A nanobody against a DUF3237 domain-containing protein

The starting design is a nanobody of 118 residues that sits against several strands and neighbouring loops of its target, a DUF3237 domain-containing protein from Sphingomonadales. Every structure and effect described here is a prediction, and none rests on a binding measurement.

Target sequence: MTASSPAAPSAPHLTTVFSAMIEVGAPIELGVIDGGRERFIPILGGTISGPRLTGIVLCAGGDWQTVRTDGRTELLARYFLKAADGTVIAIENPGMRVAVPEVIDRMALGEEVAAAQYYSGGSPRFRVTDGPHDWLRKRVFMARGVRRPDSLTIEFYTID

Starting nanobody: QVQLQESGGGLVQPGGSLRLSCAASGSISSIRFIGWYRQVPGKERELVATIFRSGNLNFADSARGRFTISRGNAKNTVYLQMNNLKPEDTAVYYCWSVPRSVNNEETWGQGTQVTVSS

The predicted pose of the binder on its target:
């Protein structure tokens, strides 16, 4: 007697769908709450380009961050995109940045740090009405950001 | 409100250069970023280059290394310098701006034709 298993799915890969260049404001510091340093990073606007989406980042929303003592920064960004055809898209992007605490401190002081010195990843979700952009509601996405003192570049990928 | 007027388009041979100008008027202090899109008939608009009020720049991959974007001395004019032009750069180029306000209403110029042909 033999037991059979379902076939494993094919290995996925990531396909770039668009990127964003975003200006950010100075942190609004909340202080230490429940053992983490909490702060909010305002989003001041930006541009989007890529094979599947072009448009702008609206000057609204931001990134709620919790800086942990073990070098993790927990990220929750909520903000809005507007596609070139005028459609507004909401995004919620939970993520994480991880580096040794010394590197985190240098970034907090406004130093530009090489992207290889930290881990950055997010799992964005999108809300958009039915129409040419509703593929954003029908995929799982990943994101990776490169942070500069006053800006952020994010690449967005779908899992295929 | 902001008004945008492009100039500098025209016919040029491959390998040539053009400088596009965008004159902004009206509430120009409200602009967060300004830049250029292009559109080939029958295709979607493509972002080319953007300059933020802060001085930050963004370029499409197709423009990086060949195009530069700058503001004039009076800060009410934005230039797109296009070098080593190729036939695939043929398009209508639109100046475009986005305000600082939360409504984020975009402003567009009327467009200027760039044709790269031998």
């Amino acid at each position: 007697m033999t037991a059979s298993s379902p076939a494993a799915p094919s290995a996925p890969h990531l396909t770039t769908v668009f990127s964003a260049m975003i200006e950010v404001g100075a942190p609004i510091e909340l202080g230490v709450i429940d053992g983490g340093r909490e702060r909010f990073i305002p989003i001041l606007g930006g541009t989007i380009s890529g094979p599947r989406l072009t448009g702008i980042v609206l000057c609204a929303g931001g990134d709620w961050q919790t800086v942990r003592t073990d070098g993790r920064t927990e990220l929750l960004a909520r903000y809005f995109l507007k596609a070139a055809d005028g459609t507004v898209i909401a995004i919620e992007n939970p993520g994480m940045r991880v580096a040794v605490p010394e590197v985190i401190d240098r970034m907090a002081l406004g130093e530009e740090v090489a992207a290889a010195q930290y881990y950055s990843g997010g799992s964005p979700r999108f809300r958009v009405t039915d129409g040419p952009h509703d593929w954003l509601r029908k995929r799982v996405f990943m994101a990776r950001g490169v942070r500069r003192p006053d800006s952020l570049t994010i690449e967005f990928y779908t899992i295929d | 409100q902001v008004q945008l007027q492009e100039s500098g388009g025209g016919l040029v041979q491959p390998g040539g250069s053009l400088r596009l100008s965008c004159a902004a008027s009206g509430s120009i202090s409200s602009i967060r970023f300004i830049g250029w899109y292009r559109q080939v008939p029958g295709k979607e608009r493509e972002l080319v280059a953007t300059i933020f009020r802060s001085g930050n720049l963004n370029f499409a991959d197709s423009a990086r290394g060949r195009f530069t974007i700058s503001r004039g001395n009076a800060k009410n004019t934005v230039y797109l310098q296009m070098n080593n032009l190729k036939p695939e750069d043929t398009a209508v180029y639109y100046c475009w701006s986005v305000p600082r306000s939360v409504n984020n209403e975009e402003t567009w110029g009327q467009g200027t034709q760039v044709t790269v042909s031998s």

Residues are numbered sequentially along each chain. In the nanobody's CDR1, Arg32 holds target Leu44, and Phe33 lies across target Gly46, Thr47 and Ile56. CDR2 covers target Met21, Glu23 and Thr47 with the ring of Phe52 and several small polar side chains. In CDR3, Trp96 and Val98 rest on target Ile56, while Asn104 and Glu106 reach target Cys59 and Lys82. All mutations are in the nanobody, and each round is made on the running best and compared with it.

Round 1 combines Phe52Val, Asn58Tyr and Val102Tyr, and is predicted to be strongly deleterious. No reliable binding pose emerges. In CDR2, valine removes a ring that lay on target Met21, Glu23 and Gly46, and a bulky tyrosine replaces the amide bonded to target Thr47. Val102 only grazed target Cys59. The blame cannot be divided among the three.

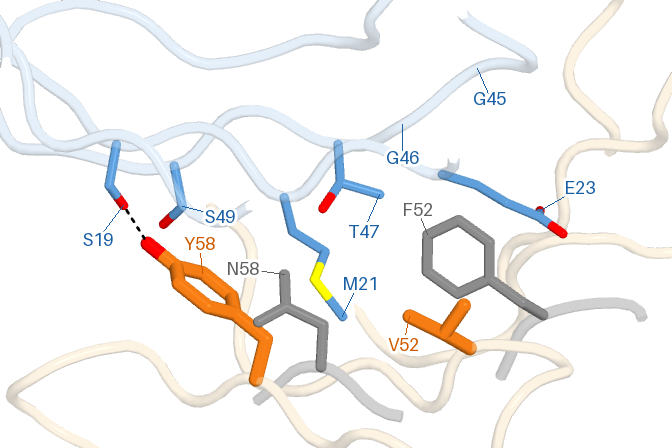
Asn58Tyr and Phe52Val near target Met21, Glu23 and Thr47, with old side chains gray, new ones orange and target residues blue. Dashes in these pictures mark polar contacts in a single prediction; the description keeps to bonds found in a majority of the models.

Round 2 tests Ser101Thr, which is predicted to be neutral. This CDR3 serine has no lasting contact with the target, and threonine only brushes target Cys59, so the extra methyl group has little to act on. The starting design remains the running best.

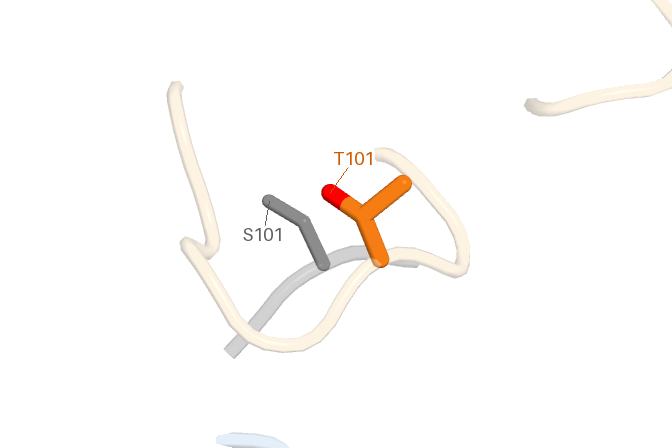
Ser101Thr, with no target residue near enough to draw.

In round 3, Phe33Ser, Asn56Arg and Ser101Lys together are predicted to be severely damaging. The model finds no convincing complex. Serine strips away the CDR1 ring, and a long, charged arginine replaces the asparagine fitted against target Met21 and Glu23. Either could be costly, and the lysine's part is unknown.

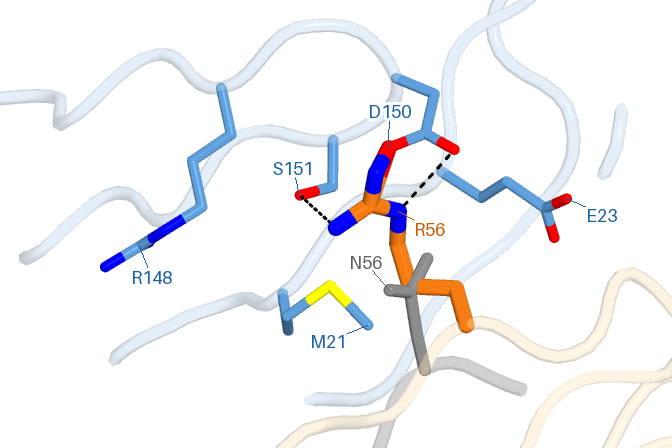
Asn56Arg beside target Met21, Glu23, Arg148 and Asp150.

Asn104Gln, in round 4, is predicted to be tolerated, with no real gain, and is not kept. Asn104 leans on target Leu58 and forms hydrogen bonds with target Cys59 and Lys82. The longer glutamine holds none of these contacts, which suggests that they contribute little.

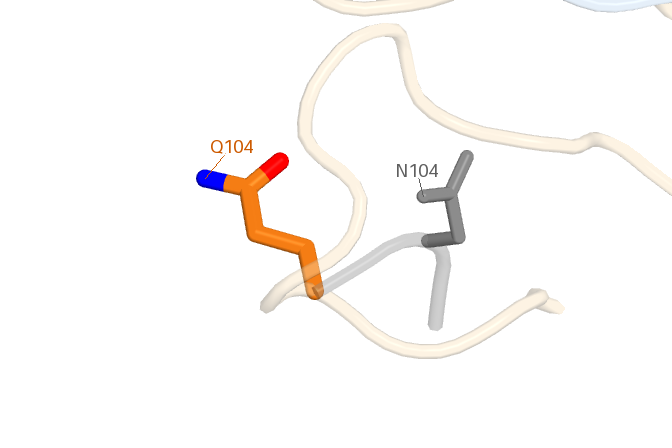
Asn104Gln, with the old binder laid onto the new pose and no target residue within drawing range.

Round 5 introduces Asn58Asp, and the change is predicted to be beneficial. Aspartate has nearly the shape of asparagine and likewise touches target Met21 and bonds to target Thr47. Framework Leu47 gains contact with that threonine, while Asn104 loses its bond to target Lys82. A carboxylate may accept the threonine's hydrogen bond more strongly, though the contacts do not clearly explain the gain. This becomes the running best.

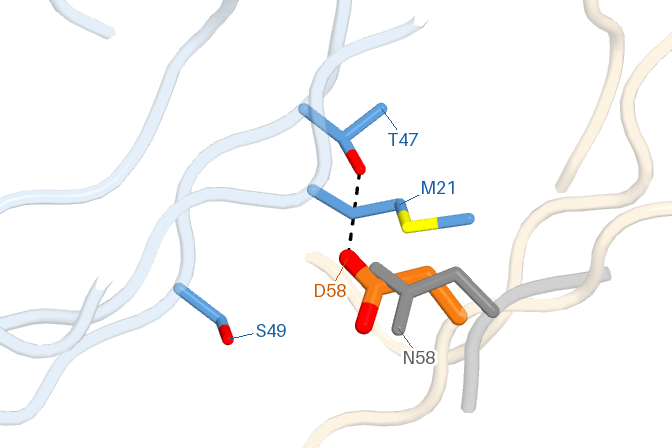
Asn58Asp with target Met21, Thr47 and Ser49.

Round 6 makes Phe33Leu, predicted to be deleterious. Phenylalanine lies firmly on target Gly46, Thr47 and Ile56, whereas leucine scarcely reaches them. Glycine leaves the strand's backbone exposed, and a flat ring probably covers such a surface better than a shorter, branched side chain.

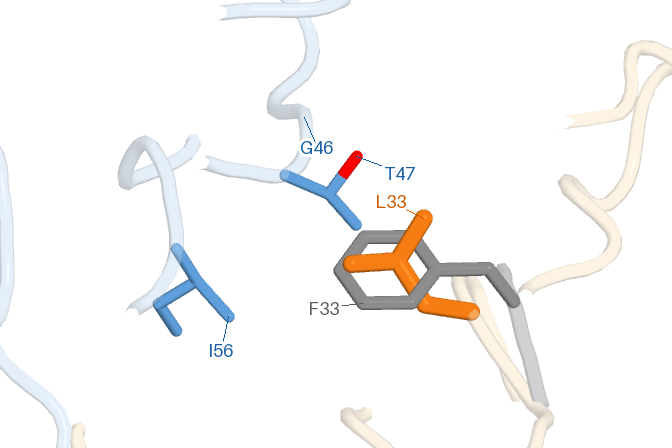
Phe33Leu over target Gly46, Thr47 and Ile56.

Phe33Asp follows in round 7 and is predicted to be highly damaging. No dependable pose remains. Aspartate gives up the ring's coverage and would bring a charge onto a largely nonpolar patch, which plausibly explains why it fares worse than leucine.

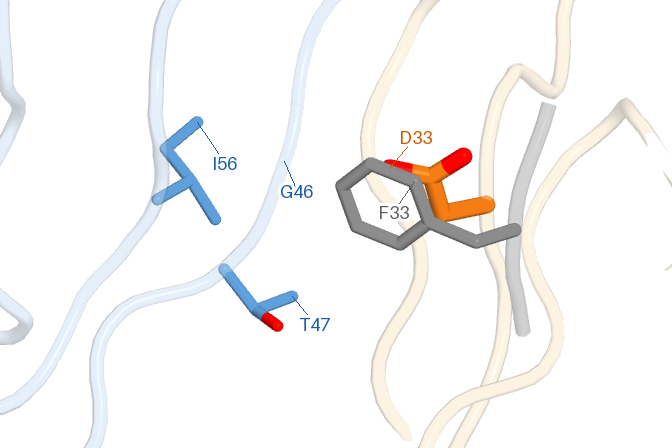
Phe33Asp at target Gly46, Thr47 and Ile56.

Round 8 brings together Phe52Ser, Asp58Asn and Asn103Asp, a set predicted to be advantageous. Ser52 trades the ring's broad packing for a hydrogen bond to target Glu23, which Ser54 stops bonding. Phe33 leaves target Ile56 and gains target Met21 and Glu23, and Arg32 forms a salt bridge with that glutamate. The restored Asn58 bonds to both the side chain and backbone of target Thr47, while Asp103 makes no steady contact. This round alone cannot apportion the credit, and all three mutations pass into the running best.

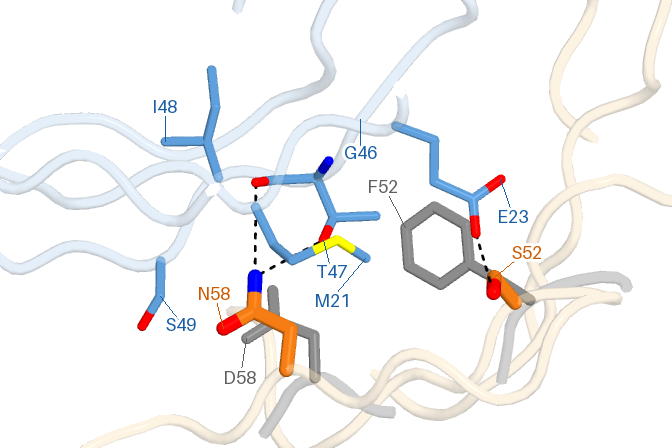
Asp58Asn and Phe52Ser among target Met21, Glu23, Gly46 and Thr47.

For round 9, the combination of Phe33Asn, Ser52Lys and Asn56His is predicted to be strongly deleterious. The nanobody no longer docks convincingly. The mutations remove the central ring and replace both CDR2 side chains bonded to target Glu23, including Asn56, which by now also bonds to target Asp150 and Ser151. Lysine's complementary charge does not rescue the set.

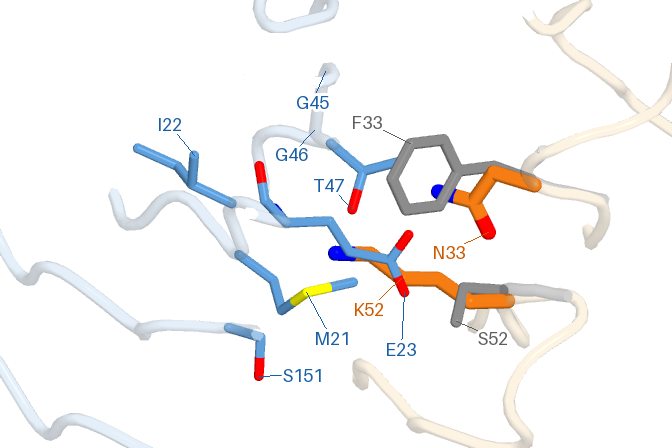
Phe33Asn and Ser52Lys, laid onto the earlier design's pose, near target Met21, Glu23 and Gly46.

Round 10 tries Phe33Trp, Ser52Ile and Ser54Glu, which are predicted to be very damaging as a group. Again the pose is unresolved. Tryptophan may be too large, isoleucine cannot bond to target Glu23 as serine does, and the new glutamate would sit near target Glu23 and Asp150, both acidic. These possibilities cannot be separated.

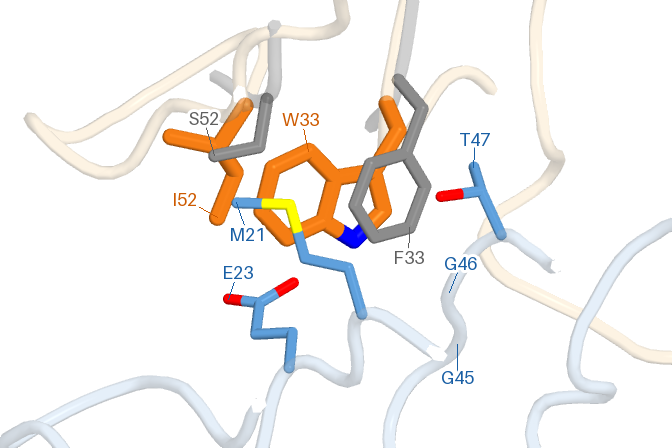
Phe33Trp and Ser52Ile beside target Met21, Glu23 and Thr47.

Phe33Gln, Ser101Thr and Asn104Gly make up round 11 and are predicted to be sharply deleterious. No trustworthy complex forms. Ser101Thr was neutral earlier, and Asn104's contacts seemed dispensable, so suspicion falls on losing the Phe33 ring, although glycine could also loosen CDR3.

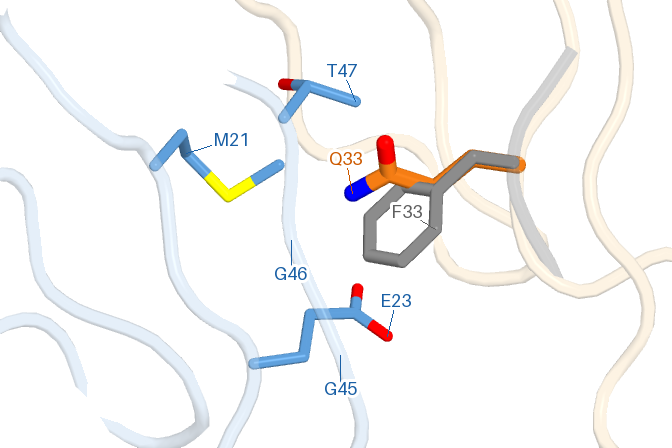
Phe33Gln, laid onto the earlier design's pose, with target Met21, Glu23 and Gly45 to Thr47.

In round 12, Glu105Pro is predicted to be severely damaging. Neither side chain at this CDR3 position holds the target. Nearby Asn104 lets go of target Leu58 and Cys59, and Asn56 loses target Ser151, while framework Tyr37 gains a bond to target Thr54. These shifts hardly account for so large a loss; proline may force an unsuitable loop shape.

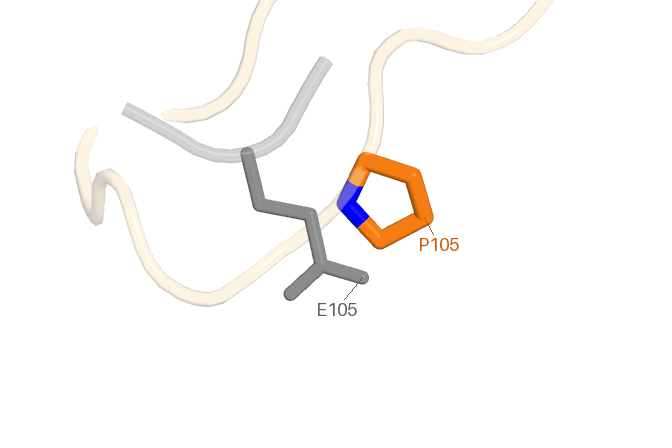
Glu105Pro, with no target residue close enough to show.

Round 13 applies Ser52Phe alone, and it is predicted to be strongly deleterious. The ring again covers target Met21, Glu23, Gly46 and Thr47, but the serine's bond to Glu23 goes. Phe33 loses target Met21, and Thr50 and Asn58 each lose a hydrogen bond to target Thr47. This supports a real role for Ser52 in round 8, probably in letting its neighbours settle against the strands.

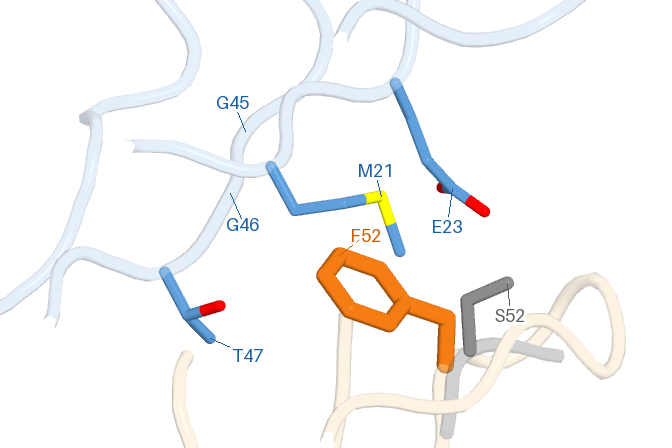
Ser52Phe against target Met21, Glu23, Gly46 and Thr47.

Asn56Thr, the mutation in round 14, is predicted to be highly damaging. Threonine still touches target Met21 but makes none of asparagine's hydrogen bonds to target Glu23, Asp150 and Ser151. Asn58 also loses the backbone of target Thr47. The amide's reach and its ability to serve several partners appear to matter.

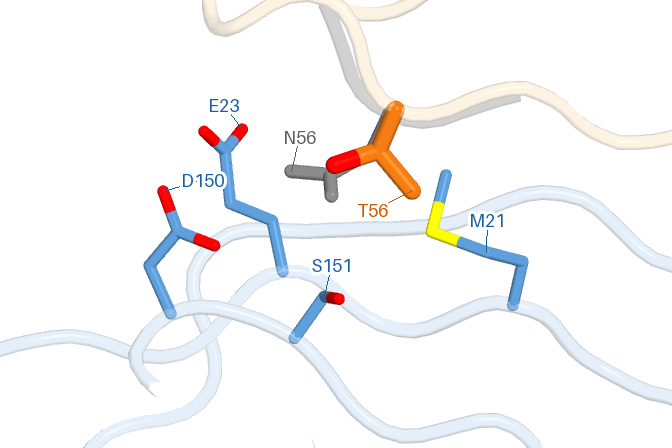
Asn56Thr with target Met21, Glu23, Asp150 and Ser151.

Round 15 tests Asn104Pro, which is predicted to be beneficial. Proline gives up target Leu58 and Cys59 and rests on target Ile56 instead. Val102 now pairs backbone to backbone with target Cys59, and Asp103 takes over the salt bridge to target Lys82 from Glu106. The rigid, nonpolar ring seems to suit the isoleucine and to position its CDR3 neighbours. The mutation joins the running best.

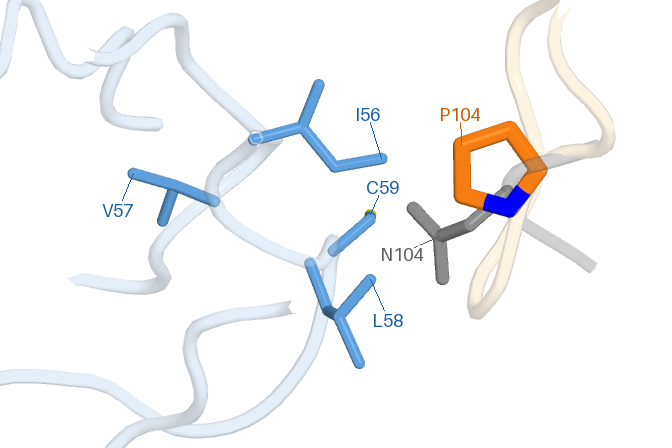
Asn104Pro beside target residues Ile56 to Cys59.

With Arg32Ile, round 16 is predicted to be severely deleterious. Isoleucine touches target Glu23 and Leu44, but it cannot reproduce arginine's salt bridge to the former or its hydrogen bond to the latter's backbone. New CDR3 contacts with target Cys59 do not compensate. Packing alone appears insufficient here.

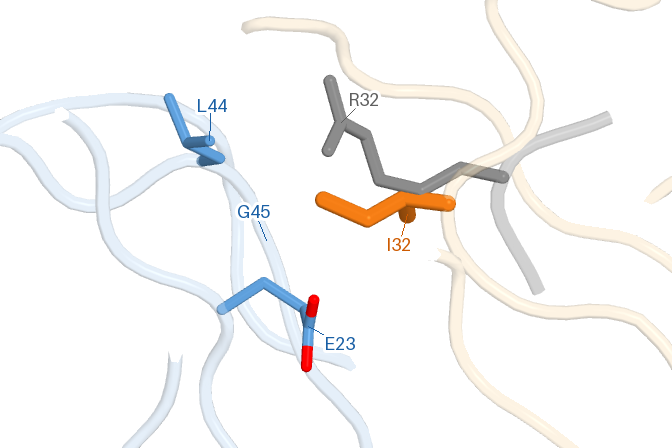
Arg32Ile next to target Glu23, Leu44 and Gly45.

Round 17 combines Arg32Ser, Ser52Thr and Ser54Gly, and is predicted to be strongly damaging. Ser32 bonds to target Glu23 but loses target Leu44, Thr52 makes no stable contact, and position 54 stays marginal. Arg100 moves in on target Glu23 and Leu44, yet Asn56 loses its bond to the glutamate. The result agrees with a need for Arg32 without isolating it.

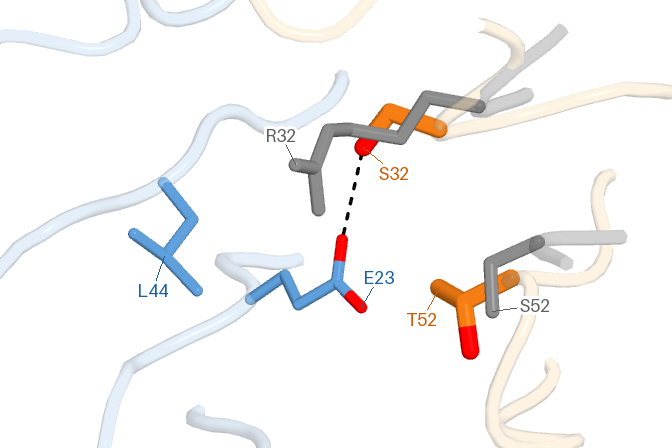
Arg32Ser and Ser52Thr near target Glu23 and Leu44.

The best design overall is that of round 15, which differs from the start by Phe52Ser, Asn103Asp and Asn104Pro. It is predicted to be far better than the starting nanobody, and its modelled interface is well defined.

Final nanobody: QVQLQESGGGLVQPGGSLRLSCAASGSISSIRFIGWYRQVPGKERELVATISRSGNLNFADSARGRFTISRGNAKNTVYLQMNNLKPEDTAVYYCWSVPRSVDPEETWGQGTQVTVSS

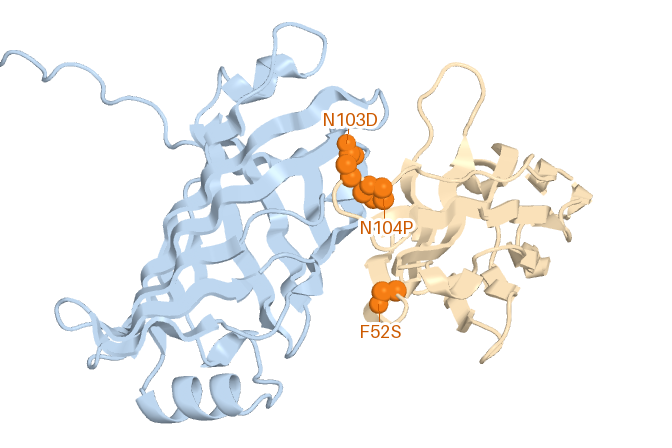
The whole final complex, with the target pale blue, the binder pale orange and side chains that differ from the start as orange spheres.

The predictions favor a binder that lays a flat ring, Phe33, over target Met21 and Gly45 to Thr47, and surrounds target Glu23 with polar partners. These are the long, positive Arg32, which also holds target Leu44, the small Ser52, and the amide of Asn56, which reaches target Asp150 and Ser151. Position 58 suits a compact asparagine or aspartate bonded to target Thr47. In CDR3, Trp96 and Pro104 give nonpolar cover to target Ile56, the Val102 backbone pairs with target Cys59, and the acidic Asp103 meets target Lys82. The predictions argue against a smaller or charged side chain at 33, a bulky ring at 52, threonine at 56, loss of the arginine at 32, and proline at 105.